The target is the peptidase S26 domain-containing protein from Mycena, possibly a single domain of it.

Target sequence: MSRFFKSLGLKALKVINAAAALHLLSHFGTFATMSGPSMLPTLAADGEVGLEDRWSVRRNPDTVKRGDIITVRSPLDPRRVLCKRVTGLAGDIVSLDPSGEGILIPPGHMWIEGDNPANSRDSRNFGPVPMGLIEGRLVARIWPPSRFTVFRNPKESTA

Starting binder: FDDVDLDDPEDVIETLATVASVLPDNPMVREYKEVLIKRAVENAKKEGKDIRAALREAAEKFYEERLGRYIDREEFEERLEELLDEVEAAA

Modelled complex:
């Protein structure tokens, strides 16, 4: 009985510490659950939680850079949110076939790709998409703790 | 195509309005639109709804919420009228 109460107290303390950490992290952004195979191996297909910056990108979409990982409203189902990497911006020319003609990305548009080309439906299939579909930018993976990572864009992370 | 719930008439209408407003004309997008148009027409017949009004409302809402700074209004209207013509031809 005494060991039981000490164990319960320790578990309660761990829960309190986790809640405090989550509360502190919530001041830096929004939590986003991430699923699906399209960002493998960068993101696992299930079980990961990220920290998302919605404020900066919604106020000024020009803060989005090539290489950023974003959450984006699906153009194929507006009730769904996808996680993809920005691989092209307005004015870029993207070629699906090295020998073929490139696709010029129009003003106000972007090219998005999943990191797992074998299992990603993205701009390689449906073309460039408007930047208005951006929900946020993935800043970090915060869960599981063993895979904690800050996602850095070389241009963004060097100040 | 498993992204949209084809059994939910509102999801079909919203998705069709989005696809037509947002995506370029390529083979994958055309095939997807054809599936959505067929289902939207079938749903409208069952429910007795005005499909043109529903699509216009959904497209205008999406445009004002997401696209107005990124897609020219004239281009949006051209795409919407083309969609409405396609839907009427399929009905």
């Amino acid at each position: 009985m005494s060991r039981f109460f000490k164990s319960l107290g320790l578990k309660a303390l761990k829960v309190i510490n986790a809640a405090a950490a989550l509360h502190l992290l919530s001041h830096f952004g929004t939590f986003a659950t991430m699923s699906g195979p399209s960002m493998l191996p960068t993101l696992a297909a299930d079980g990961e939680v990220g920290l998302e910056d919605r404020w900066s990108v919604r106020r000024n979409p020009d803060t989005v850079k090539r290489g950023d990982i974003i959450t984006v409203r699906s153009p194929l189902d507006p009730r769904r949110v996808l996680c993809k990497r920005v691989t092209g911006l307005a004015g870029d020319i993207v070629s699906l076939d090295p020998s073929g003609e490139g696709i010029l990305i129009p003003p106000g548009h972007m090219w998005i790709e999943g990191d797992n080309p074998a299992n990603s439906r993205d701009s390689r299939n449906f073309g460039p998409v408007p930047m208005g579909l951006i929900e946020g930018r993935l800043v970090a993976r915060i869960w599981p703790p063993s895979r904690f990572t800050v996602f850095r864009n070389p241009k963004e992370s060097t100040a | 195509f498993d992204d949209v719930d084809l059994d939910d008439p509102e999801d079909v209408i919203e998705t069709l309005a989005t696809v037509a407003s947002v995506l370029p004309d390529n083979p994958m997008v055309r095939e997807y639109k054809e599936v959505l148009i067929k289902r939207a027409v079938e749903n409208a017949k069952k429910e007795g709804k005005d499909i043109r009004a529903a699509l216009r409302e959904a497209a205008e809402k999406f445009y004002e919420e997401r696209l107005g700074r990124y897609i020219d209004r004239e281009e949006f209207e051209e795409r919407l009228e083309e969609l409405l013509d396609e839907v009427e031809a399929a009905a």

All structures and effects reported here are computed, not measured.

## Variant 1: Met28Ile/Phe62His

The starting binder is the first template, the best design so far. Its Met28 rests on target Leu76 and its Phe62 on target Leu133. Our calculations indicate that the substitutions strongly disfavor complex formation. No reliable pose emerges, so disruption of either hydrophobic contact is only a guess.

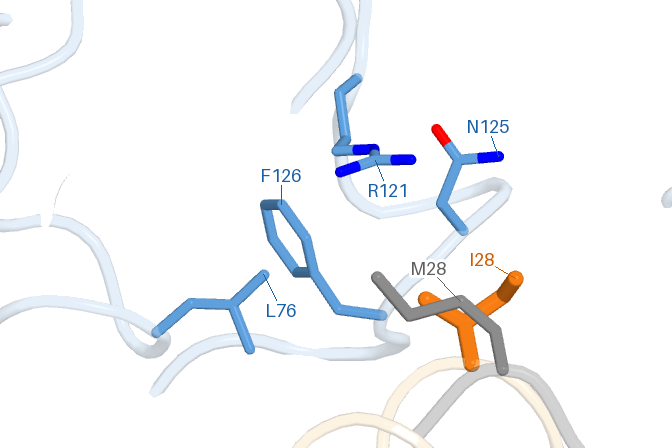
Met28Ile near target Leu76 and Phe126, with the old side chain gray, the new one orange and target residues blue. In every panel, a dashed line is a polar contact in that particular model; some don't hold up in repeat predictions, and the text doesn't count them.

## Variant 2: Asp11Met/Met28Phe

Binder Asp11 forms a salt bridge with target Arg79 but sits near the like-charged target Asp77, while Met28 touches only target Leu76. The prediction comes back better, and this becomes the template. Met11 still lies against target Arg79, and Phe28 reaches target Leu76, Arg121, Asn125 and Phe126. Less repulsion, broader packing by the ring, or both may be responsible.

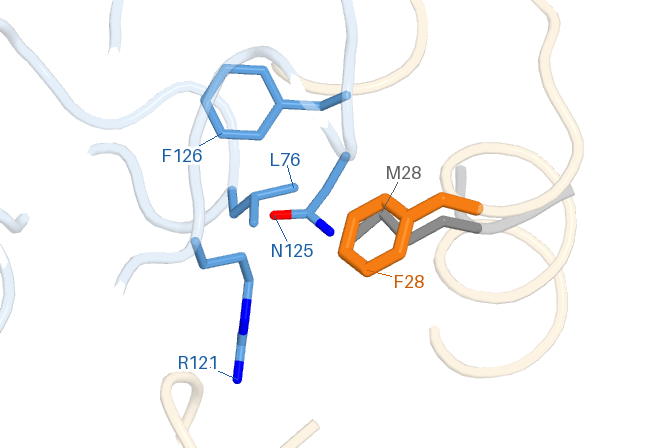
Met28Phe with target Leu76, Arg121, Asn125 and Phe126.

## Variant 3: Leu23Asn/Tyr70Asn

Both binder residues lie in loops, Leu23 against target Pro75 and Phe126, and Tyr70 against target Pro61, Gly108, Met131 and Gly132. Relative to the template, predicted binding is far worse. Asn23 makes no lasting contact, and Asn70 keeps only target Met131 plus a hydrogen bond to the target Gly132 backbone. Small amides probably cannot replace the lost nonpolar surface.

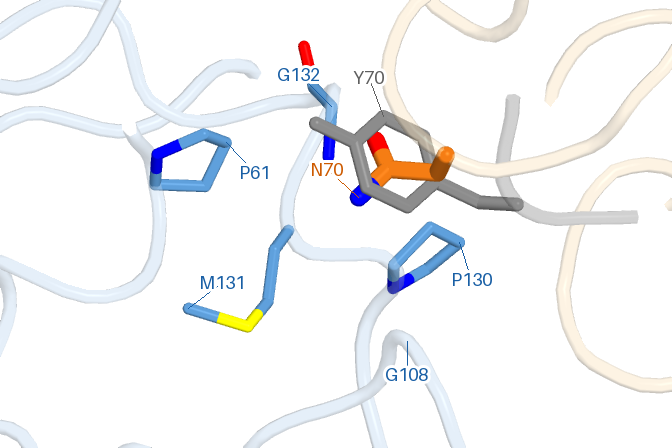
Tyr70Asn with target Pro61, Gly108, Met131 and Gly132.

## Variant 4: Glu10Asp/Asn26Asp/Arg69Ala

These binder residues only graze the target: Glu10 at target Arg79, Asn26 around target Asn125, and Arg69 at target Pro61. The calculations strongly disfavor this complex. The contacts hardly change and do not explain the drop.

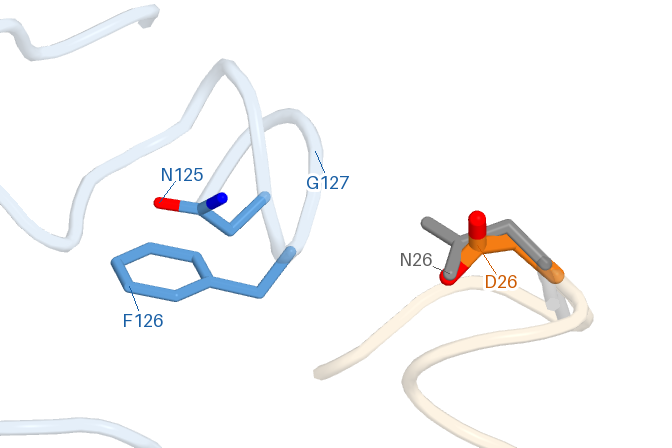
Asn26Asp with target Asn125, Phe126 and Gly127.

## Variant 5: Leu23Phe/Val29Gln/Arg66Tyr

Binder Leu23 and Val29 both touch target Phe126. Arg66, in binder helix 3, pairs with target Glu135 and hydrogen-bonds to the target Gly132 backbone. The modelled result is far worse than the template's. Gln29 and Tyr66 find new hydrogen bonds, but Phe23 loses steady contact, the salt bridge disappears, and Phe28 leaves target Leu76 and Arg121. These losses likely outweigh the new bonds.

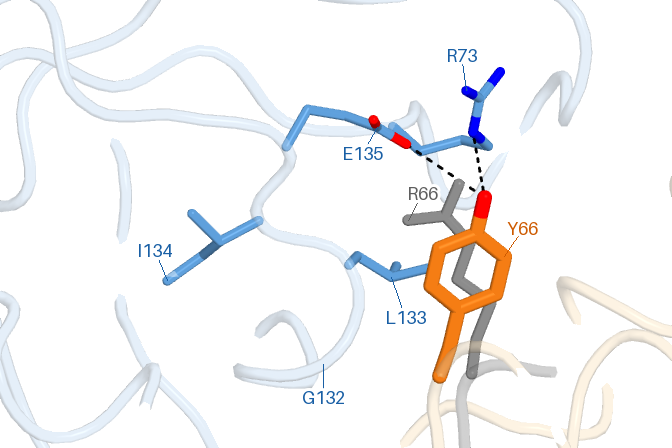
Arg66Tyr with target Arg73, Gly132, Leu133 and Glu135.

## Variant 6: Asp8Tyr/Asn26His

Binder Asp8, in a loop, forms a salt bridge with target Arg79, while Asn26 skims the target. Predicted binding is much weaker than the template's. His26 hydrogen-bonds to the target Asn125 backbone, but Tyr8 finds no stable partner and Phe28 loses target Phe126. Either loss could contribute.

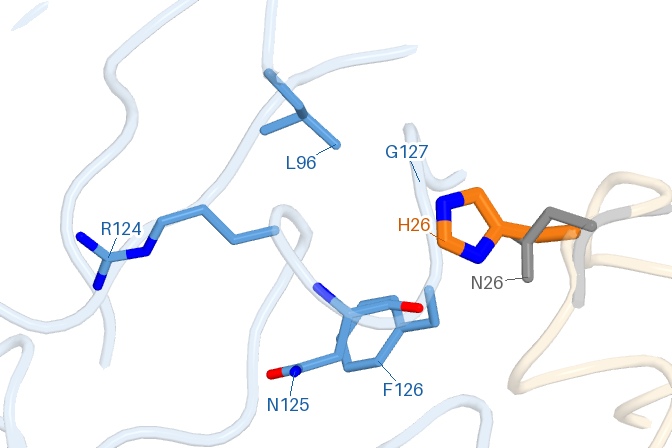
Asn26His with target Asn125, Phe126 and Gly127.

## Variant 7: Asp8Asn/Leu67Phe

Binder Asp8 pairs with target Arg79, and Leu67 sits on target Pro130. Our calculations indicate a less favorable complex. Phe67 additionally reaches target Gly132 and Leu133, but Asn8 only brushes target Arg79 and Val4 leaves target Asp77. The extra packing apparently fails to compensate.

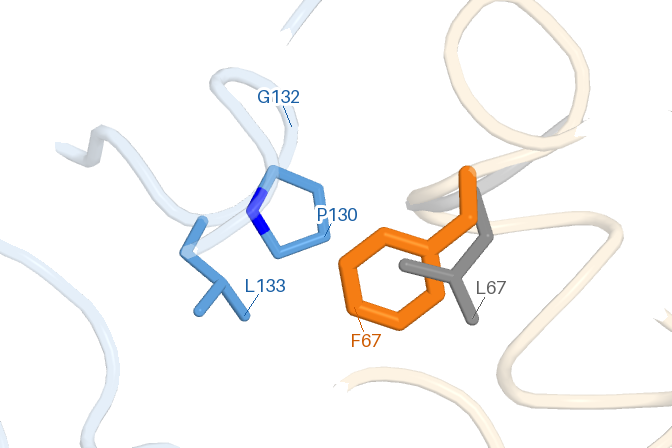
Leu67Phe with target Pro130, Gly132 and Leu133.

## Variant 8: Asp3Glu/Val4Tyr/Ile71Tyr

In the binder's loops, Asp3 pairs with target Arg80, Val4 touches target Asp77, and Ile71 grazes target His109 and Pro130. The prediction is worse than the template's. Glu3 moves its salt bridge to target Arg121, Tyr4 spreads over target Leu76, Asp77 and Arg80, and Tyr71 meets target His109. These added contacts leave the decline unexplained.

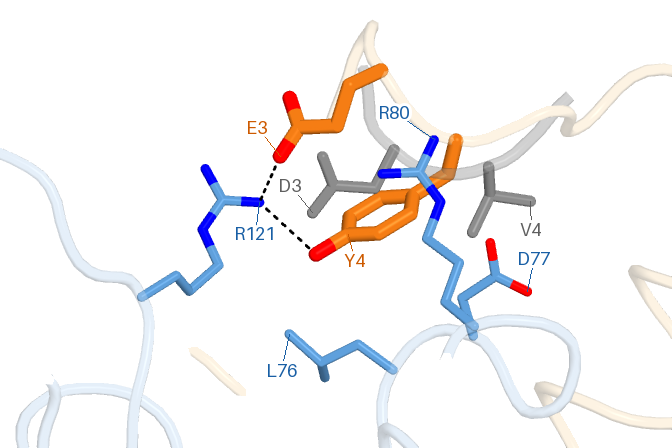
Asp3Glu/Val4Tyr with target Leu76, Asp77, Arg80 and Arg121.

## Variant 9: Glu10Leu/Phe28Ile/Tyr32Val

Binder Glu10 is peripheral, whereas Phe28 and Tyr32 in helix 2 both cover target Leu76, with Tyr32 also hydrogen-bonding to its backbone. The variant is expected to bind far worse, and cannot be placed reliably on the target. Both Ile28 variants behave this way, suggesting that a short, branched side chain fits poorly here, though neither isolates it.

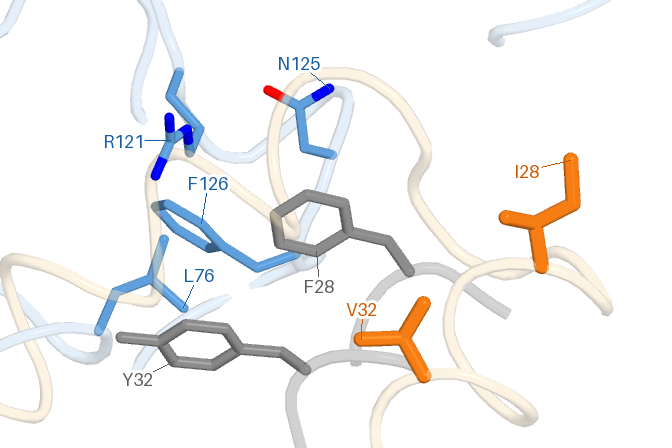
Phe28Ile/Tyr32Val laid onto the template's pose, with target Leu76, Arg121, Asn125 and Phe126.

## Variant 10: Met11Tyr/Thr18Leu/Tyr32Val

In binder helix 1, Met11 touches target Arg79 and Thr18 touches target Pro75 and Pro78. Tyr32 holds target Leu76. The calculations favor this complex, which becomes the template.

Tyr11 keeps target Arg79 and hydrogen-bonds to target Asp77. Leu18 covers the same prolines, whose nonpolar rings plausibly prefer it to threonine. Val32 gives up the backbone hydrogen bond but stays on target Leu76, now joined by binder Phe1 and Val19. No single substitution can take the credit.

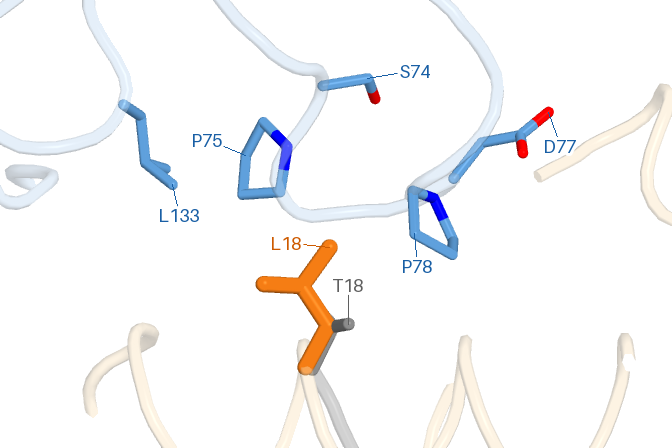
Thr18Leu with target Pro75 and Pro78.

## Variant 11: Val22Ala/Val32Phe/Arg66Tyr

Binder Val22 spans target Pro75 and Pro130, Val32 touches target Leu76, and Arg66 pairs with target Glu135. The computed result is far worse. The pose shifts, Ala22 loses target Pro75, and the salt bridges from binder positions 2, 3 and 66 vanish, although Phe32 keeps its partner. Lost packing and charge pairing probably both matter.

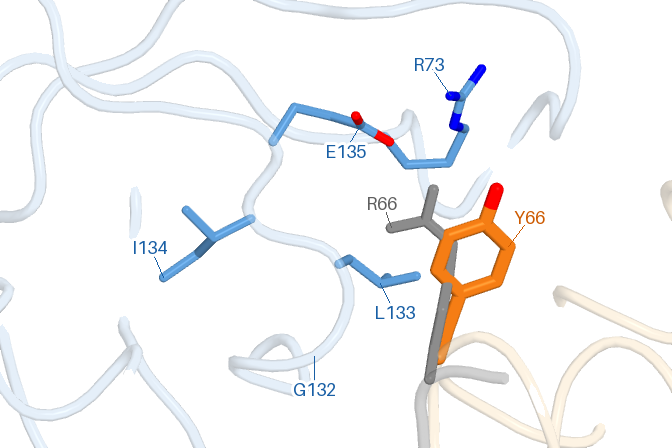
Arg66Tyr with target Arg73, Leu133 and Glu135.

## Variant 12: Asp3Gln/Val4Asn/Arg66Ala

Binder Asp3 and Arg66 pair with target Arg80 and Glu135 respectively, and Val4 rests on target Asp77. Predicted binding falls far below the template's. Gln3 and Asn4 disengage, Phe1 and Asp2 also lose contacts, and Ala66 touches only target Gly132. Losing salt bridges in two separate regions is a likely cause.

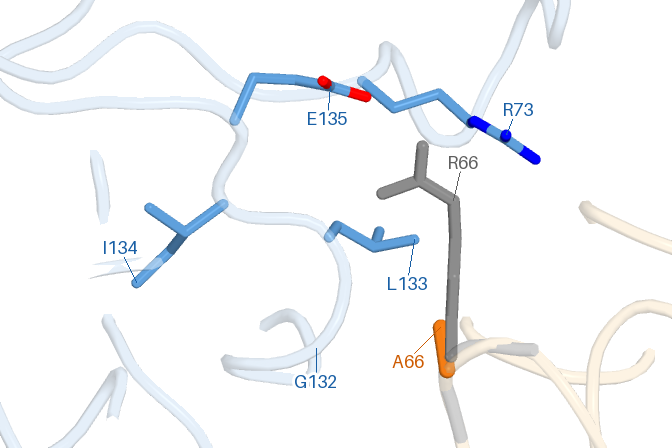
Arg66Ala with target Arg73, Gly132 and Glu135.

## Variant 13: Leu18Thr/Val32Phe

Binder Leu18 covers target Pro75 and Pro78, and Val32 meets target Leu76. Our calculations indicate that the pair disfavors complex formation. Both new residues keep those partners, but among other rearrangements Phe1 loses target Leu76 and Val22 loses target Pro75. Leucine with valine may let the neighboring residues fit better.

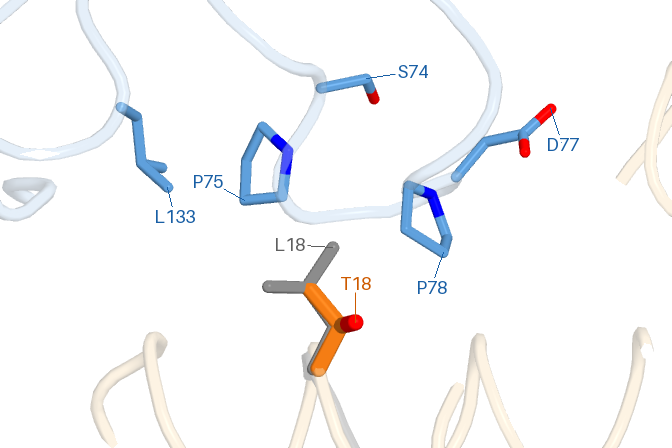
Leu18Thr with target Pro75 and Pro78.

## Variant 14: Asp8Gln/Phe28Tyr

Binder Asp8 pairs with target Arg79, and Phe28 contacts target Leu76, Arg121, Asn125 and Phe126. The prediction is roughly equivalent, so the template stays. Tyr28 retains those contacts, and Gln8 hydrogen-bonds to target Arg79. Unlike Tyr8 or Asn8, it preserves a polar link, which may be enough without the charge.

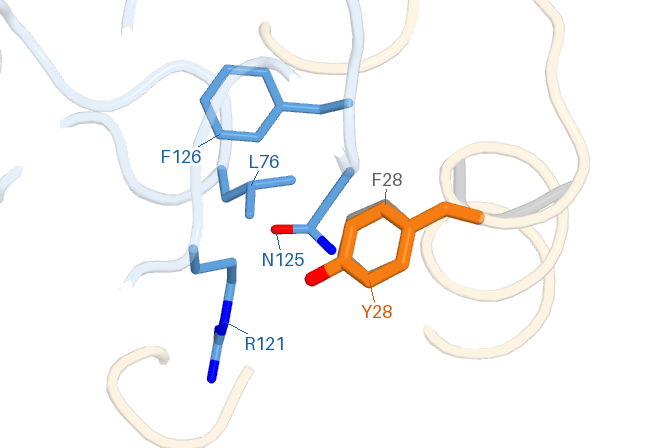
Phe28Tyr with target Leu76, Arg121, Asn125 and Phe126.

## Variant 15: Tyr11Ser/Arg66Tyr

Binder Tyr11 engages target Asp77 and Arg79, while Arg66 engages target Gly132 and Glu135. Relative to the template, expected binding is far worse. There is no dependable pose to inspect, but serine may be too short, and tyrosine lacks the charge for a salt bridge.

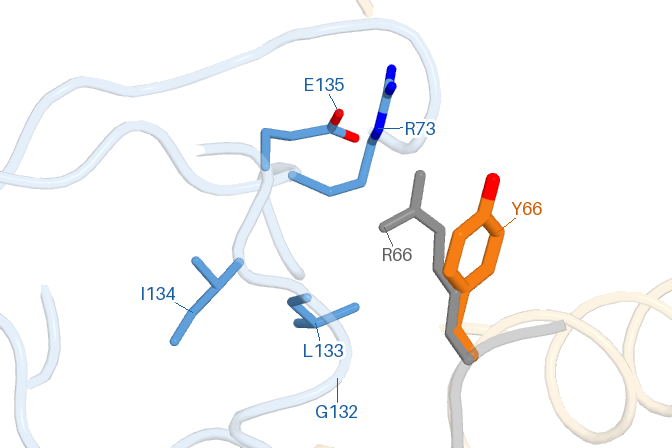
Arg66Tyr laid onto the template's pose, with target Arg73, Gly132 and Glu135.

## Variant 16: Phe1Leu/Val22Ile/Leu23His

Binder Phe1 touches target Leu76, while Val22 and Leu23 together cover target Pro75, Phe126 and Pro130. The calculations strongly disfavor this complex. Leu1 loses target Leu76, Ile22 loses target Pro75, and His23 trades target Phe126 for a hydrogen bond to the target Pro75 backbone. Eroded hydrophobic packing is the likely cost.

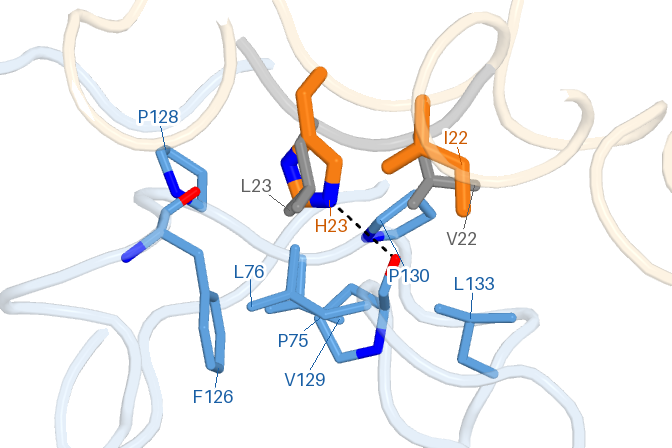
Val22Ile/Leu23His with target Pro75, Phe126 and Pro130.

## Final design and target preferences

The best design is variant 10, which carries Asp11Tyr/Thr18Leu/Met28Phe/Tyr32Val relative to the start and is predicted to bind far better.

Final sequence: FDDVDLDDPEYVIETLALVASVLPDNPFVREVKEVLIKRAVENAKKEGKDIRAALREAAEKFYEERLGRYIDREEFEERLEELLDEVEAAA

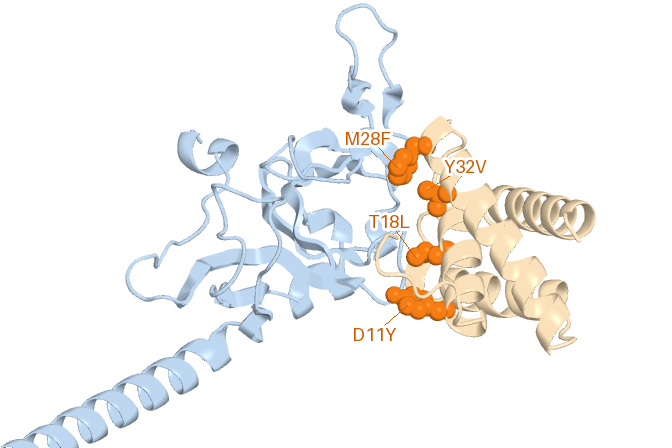
The final complex, with the target pale blue, the binder pale orange and side chains that differ from the start as orange spheres.

The predictions favor nonpolar cover over target Pro75, Leu76, Pro78, Phe126 and Pro130. On the binder, that means leucine at 18 and 23, valine at 22 and 32, and phenylalanine or tyrosine at 28. Around this core they favor Tyr11 beside target Asp77, Tyr70 across target Pro61 and Met131, Arg66 paired with target Glu135, and polar partners at binder positions 3 and 8 for target Arg80 and Arg79.

Since substitutions always come in groups, each preference is an inference. With that limit, the predictions argue against isoleucine at 28, phenylalanine at 32, replacing Leu23 or Arg66, shrinking Tyr11 or Tyr70, and trading core packing for an extra hydrogen bond.